A nanobody against a RidA family protein from Mycobacteriaceae

The surface that this nanobody covered on its target, a RidA family protein from Mycobacteriaceae, had two parts. One was an acidic turn between two strands, with backbone groups available for hydrogen bonding. Beside it lay a largely nonpolar patch formed by a helix and nearby loops. All structures here were computed rather than measured, so every effect on binding should be read as a prediction.

Target sequence: MIQRLTPDVGYLPPAMFDALGISQLVIAGGLVHWSGIVAAQADTDGISVPAADVSGQLTFILDKLDAMLAAVGSDRTQIVSMTVYSTAIDDLSAALACVYAPWVGEHRPALTSIGVARLSLPQTLLEVQGCAVVPERR

Starting nanobody sequence: EVQLVESGGGVVQPGRSLRLSCAASGFEVYLRNVHWVRQAPGKGLEWIGNIQFLGITEYNPSLKSLVTISRDDSTNTLYLQMNSLRAEDTAIYYCARHRKNTPELAYWGKGTLVTVSS

Structure prediction before any mutation:
């Protein structure tokens, strides 16, 4: 069985995912997969990028990832793999050391970092996709 | 600097169609909620509709069947297509957007006049 959901965690509105024909989260075979997360949010004026640098954007992304995982009964300790796409790959090393490493603690997801020419939204510097285990509910 | 410049107005006969343009600079139109608003002579402002991220549109219910809002992201331009024009559609037409995190439209163009007359 495949479950599809876009929980409202103060990220992009669920209606935008529906308009794109995608879900924020897809659960299948005991895993949750998430559509790539960027540092973006909506307000009355449209879509904005809430931080200007790689570290600030990564902080935002990891905060939203935590909220998305919690919505399906998972958490950061359940992450299996992550891929980080960045238009600013040289700055990503510092962000991984200063933001990601304290955030992940002792857990060790499989991780790939890739430099890319562009992301879908201008001013976004990185996008994170991946999957996590969804524990059985008690 | 945020700028909006409307164009395409003029005199048009009743029953005809007209397309207005709004050229934007200082921001990317596809990231913002941009509105069309009009003001008929001696009247208040009337909201026509908007276009949002992903091209989602909302319209004033009274005008919905007569207007279409679109945009061309490569030229950073919005359009207002108006069909079956009537004399009461005579107005100055503006495009506008919010200042961030406010309910008020804060950035306005100078407007373009549309006169519908036989």

Numbering ran sequentially along each chain, without an antibody scheme. At the start, binder L31, R32 and N33 in CDR1 hydrogen-bonded to the backbone of target T44, D45 and I47, while binder R32 and R97 formed salt bridges with target D45. In CDR2, binder F53, L54 and I56 covered the nonpolar patch. Each design was made from, and compared with, the best sequence so far, called the parent sequence.

The first design substituted N to H at position 33, K to L at 100 and N to Y at 101. It greatly underperformed in silico, with no reliable binding pose. Binder N33 had hydrogen-bonded to the backbone of target T44 and D45, whereas the other two residues only grazed the target, so a poor fit of histidine at the turn was a plausible cause.

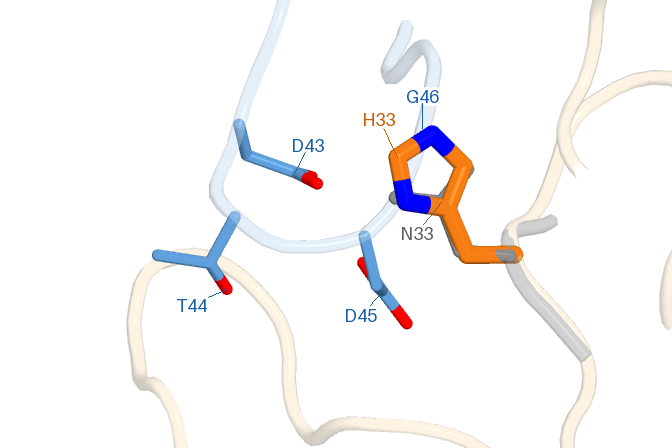
N to H at position 33 beside target D43, T44, D45 and G46, with the old side chain gray, the new one orange and target residues blue. Throughout, dashed lines are the polar contacts of just the one model drawn; a bond that most other predictions lack is treated as absent in the text.

Substituting H to K at position 98, K to N at 100 and N to R at 101 was predicted to be harmful. The ring of binder H98 had rested against target T44 and D45. A flexible lysine may have fitted less well, but the new complex was too uncertain to tell.

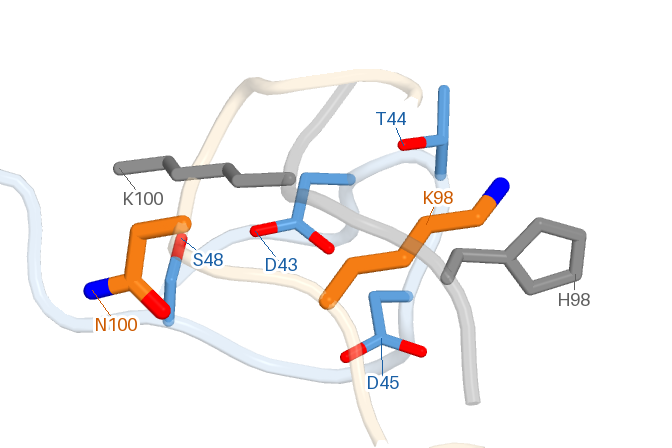
H to K at position 98 and K to N at 100, near target D43, T44, D45 and S48.

With N to Y at position 33, F to M at 53 and N to T at 101, the nanobody was expected to be a much weaker binder. It could not be placed with confidence. Both parts of the interface may have suffered, since binder N33 had held the turn and binder F53 had lain against target M16, I47 and L121.

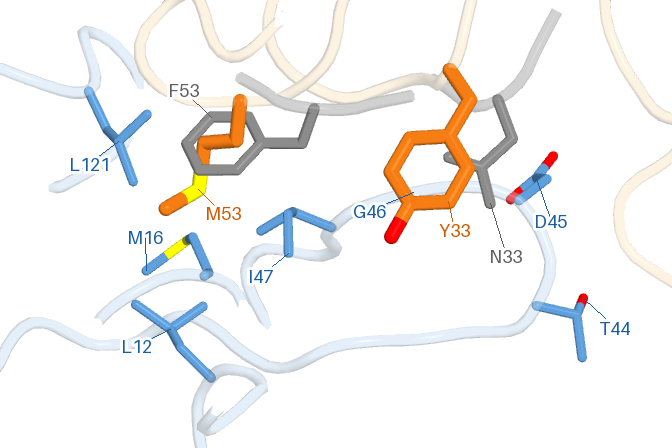
N to Y at position 33 and F to M at 53, with target M16, T44, D45, I47 and L121.

The combination of F to Y at position 53, L to N at 54 and R to K at 97 was predicted to be very harmful. No dependable pose emerged. It added polar groups where CDR2 had met greasy side chains, including target M16 and L20, and altered a salt-bridge partner of target D45. Either change could have been costly.

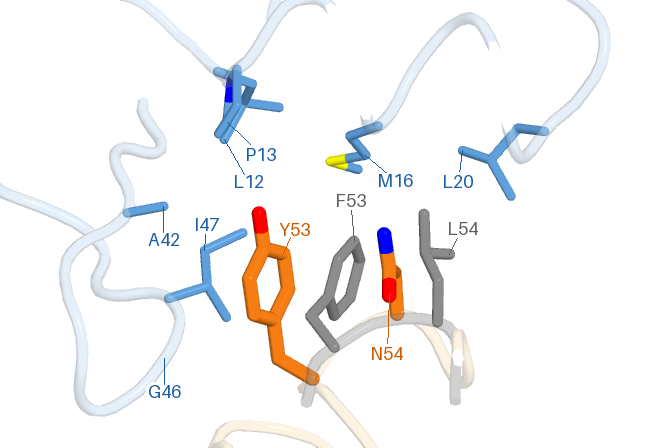
F to Y at position 53 and L to N at 54, among target P13, M16, L20 and I47.

A design carrying L to K at position 31, I to T at 56 and N to E at 101 underperformed badly in silico, and its placement was uncertain. Binder L31 had bonded to target I47 through the backbone, which lysine could also do in principle. Lost nonpolar surface, or a new negative charge near target D43, may have mattered more.

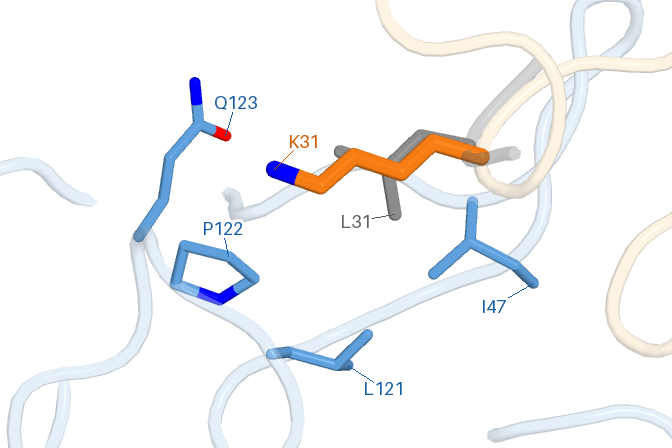
L to K at position 31, near target I47, L121, P122 and Q123.

Changing R to N at position 32, L to F at 54 and N to A at 101 was expected to give a far weaker binder. Neutral asparagine could not reproduce the salt bridge from binder R32 to target D45, though without a trustworthy pose the blame could not be assigned. The starting nanobody remained the parent sequence.

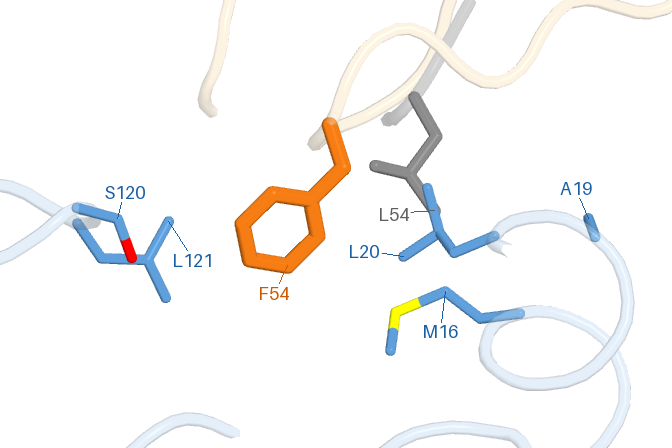
L to F at position 54, with target M16, A19, L20 and L121.

The design with R to K at position 32, V to I at 34 and P to E at 103 outperformed the parent sequence in silico and replaced it. Binder K32 kept both the salt bridge to target D45 and the hydrogen bond to the backbone of target I47. Binder position 34 still made no lasting contact, and binder E103 only brushed target T44. Binder N101 gained a backbone hydrogen bond to target D43, so the benefit may have come indirectly, through the shape of CDR3.

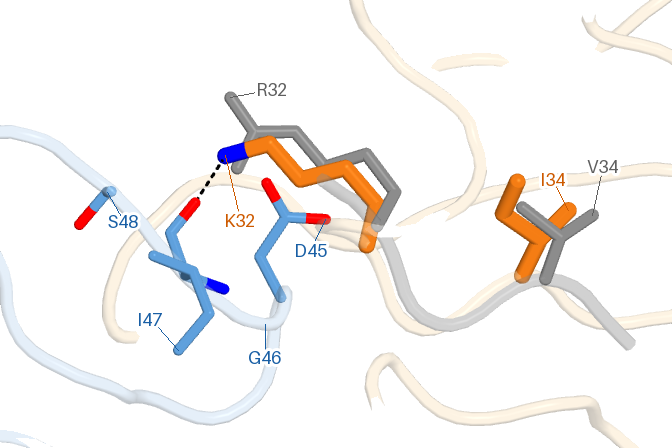
R to K at position 32 and V to I at 34, with target D45, G46, I47 and S48.

Together, L to F at position 54, H to R at 98 and T to E at 102 were predicted to be helpful, and all were carried forward. Where leucine had met only target M16 in the parent sequence, binder F54 spread across target A15, M16 and A19. Binder R98 kept contact with target T44 but no longer lay against D45, and binder E102 retained the backbone bond to target T44. Binder K32 and N101 lost their hydrogen bonds to target I47 and D43, leaving broader coverage of the helix as the likeliest source of the gain.

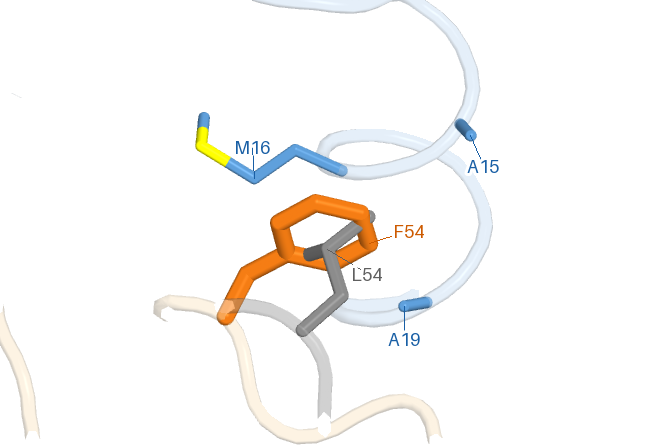
L to F at position 54, beside target A15, M16 and A19.

Substitutions of Y to A at position 30, R to K at 97 and R to L at 99 underperformed in silico. Binder A30 still touched target P122, and binder K97 still paired with target D45. Elsewhere, binder E28 and L31 gained contacts around target P122, while binder F53 lost target A42 and binder F54 lost target A15. This mixed exchange offered no clear explanation.

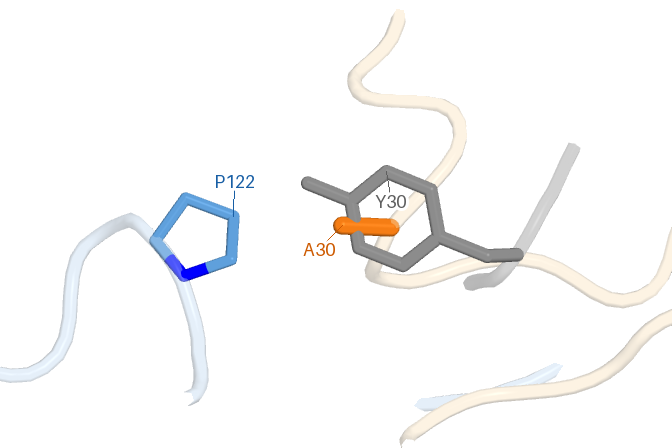
Y to A at position 30, next to target P122.

After L to S at position 31, F to L at 54 and K to S at 100, a weaker binder was expected. Binder S31 kept the backbone bond to target I47 but gave up leucine's packing there, and binder L54 met target L20 instead of A15, M16 and A19. Binder K32 also lost its salt bridge. New hydrogen bonds, including one from binder S100 to target D43, apparently did not compensate.

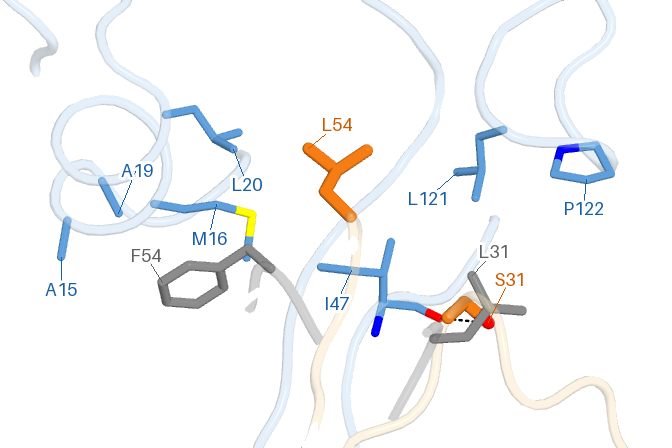
L to S at position 31 and F to L at 54, with target A15, M16, A19, L20 and I47.

Within CDR3, R to K at position 99, K to Y at 100 and E to N at 102 were predicted to be harmful. The first two positions had only glancing contacts to lose. The clearest difference was that binder N102 lacked the backbone hydrogen bond to target T44, which both threonine and glutamate had supported, perhaps because the loop shifted.

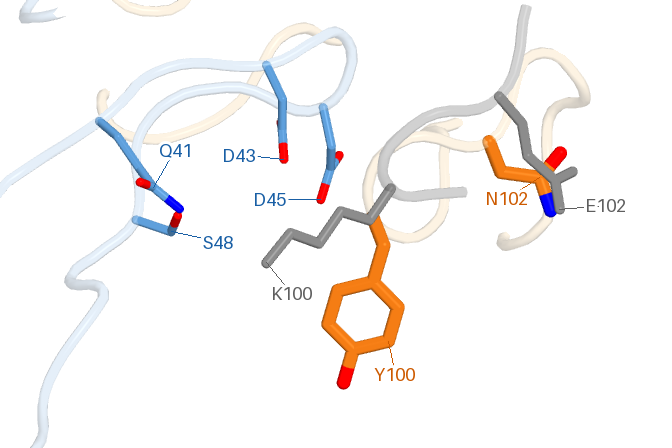
K to Y at position 100 and E to N at 102, near target Q41, D43, D45 and S48.

Another design joined L to R at position 31, F to V at 53 and F to E at 54. It underperformed by a wide margin in silico and had no credible pose. In the parent sequence, binder F53 had nestled among target P13, M16, A42, G46 and I47. Valine was probably too small for that space, and glutamate poorly suited to the nonpolar helix face.

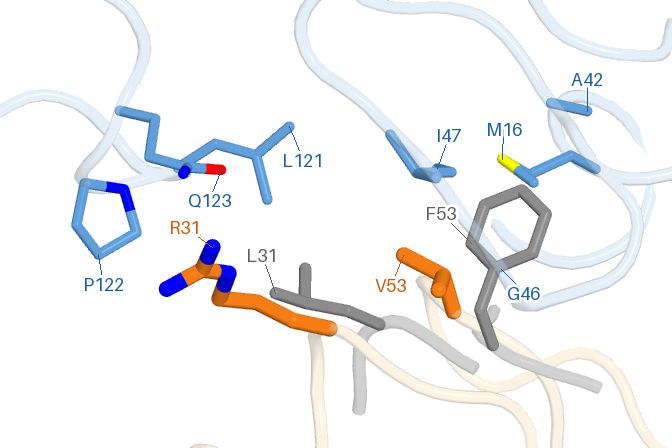
F to V at position 53 and L to R at 31, with target M16, A42, I47 and L121.

The nanobody bearing Y to D at position 30, N to F at 33 and I to V at 56 was expected to be a weaker binder. Binder D30 scarcely reached target P122, although binder V56 kept target A19 and added L20. Binder F33 preserved the backbone bond to target D45, but its ring could not replace asparagine's hydrogen bond to target T44, a plausible part of the cost.

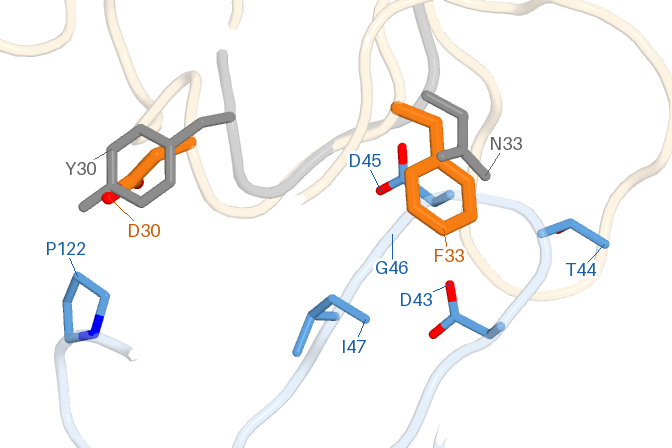
N to F at position 33 and Y to D at 30, with target T44, D45, G46 and P122.

Introducing F to M at position 54, E to K at 103 and L to F at 105 was predicted to be harmful. Neither new CDR3 residue made lasting contact. Binder M54 left target A15, M16 and A19 for L20, binder F53 lost target P13 and A42, and binder K32 lost its salt bridge. The same pattern had accompanied the return to leucine, suggesting that a ring at 54 helped seat its neighbors.

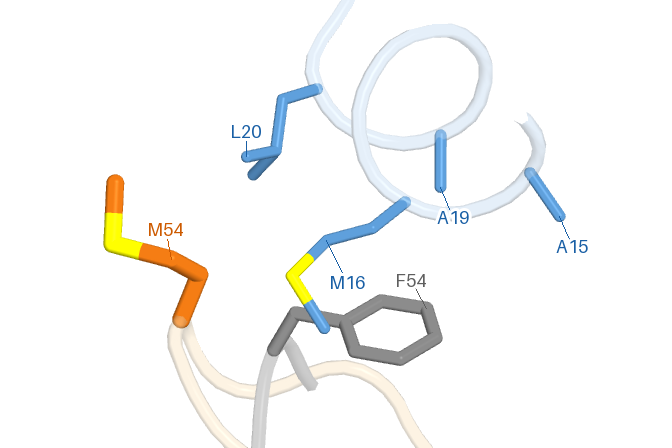
F to M at position 54, beside target A15, M16, A19 and L20.

A design combining K to R at position 32, I to S at 56 and R to H at 98 outperformed the parent sequence in silico and took its place. Binder R32 traded the salt bridge with target D45 for a hydrogen bond to the backbone of target I47. Binder H98 lay against both target T44 and D45, and binder N101 regained its bond to target D43. A closer fit around the turn apparently outweighed the fainter contact of binder S56 with target A19.

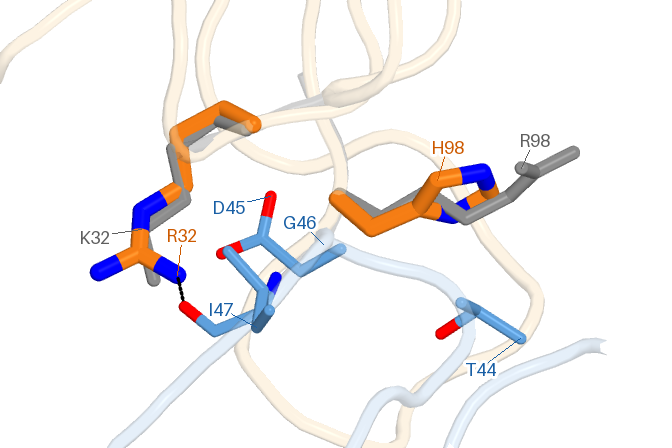
K to R at position 32 and R to H at 98, with target T44, D45, G46 and I47.

The set of R to K at position 32, F to L at 54 and K to F at 100 underperformed in silico. Binder K32 added a salt bridge to target D45 and a hydrogen bond to target S48, and binder F100 lay across target Q41, D43, S48 and P50. However, binder L54 did not reach target A19, binder F53 lost target M16, and binder Y30 lost target P122. These nonpolar contacts seemed to be worth more than the additions.

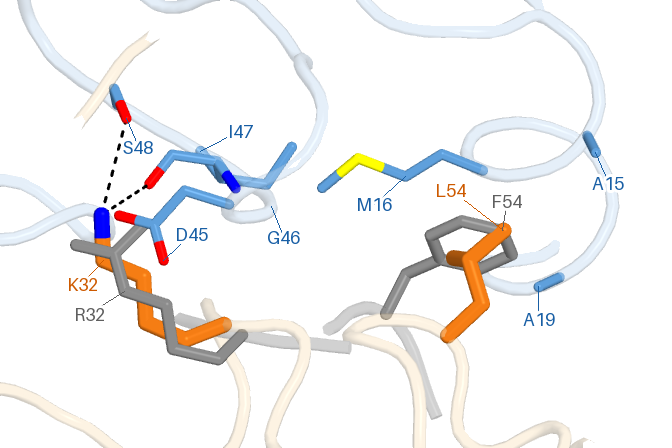
R to K at position 32 and F to L at 54, with target A15, M16, A19, D45 and S48.

The best design overall differed from the start by V to I at position 34, L to F at 54, I to S at 56, T to E at 102 and P to E at 103. It was expected to be a much stronger binder than the starting nanobody, with moderate confidence in its modeled interface.

Best sequence: EVQLVESGGGVVQPGRSLRLSCAASGFEVYLRNIHWVRQAPGKGLEWIGNIQFFGSTEYNPSLKSLVTISRDDSTNTLYLQMNSLRAEDTAIYYCARHRKNEEELAYWGKGTLVTVSS

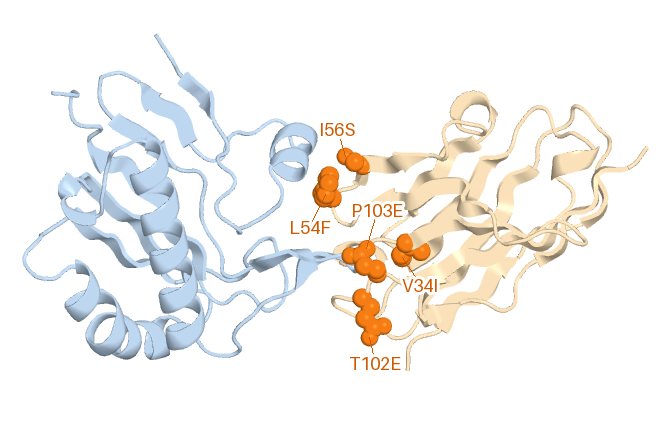
The whole final complex, with the target pale blue, the binder pale orange and side chains that differ from the start as orange spheres.

Because substitutions always came in groups, preferences at single positions remained inferences. On the nonpolar patch, the predictions favored phenylalanine at binder positions 53 and 54, one ring lying between target M16 and I47 and the other across target A15, M16 and A19, supported by binder L31 on target I47 and binder Y30 on target P122. At the acidic turn, they favored binder N33 for hydrogen bonding, R97 for a salt bridge, H98 for packing, a long basic side chain at 32, and a CDR3 backbone able to bond to target D43 and T44. Binder position 56 tolerated a small polar residue. The predictions disfavored designs with rings at 33 or smaller or more polar residues at 31, 53 and 54, and extra contacts at 100 did not make up for a looser hold on the helix.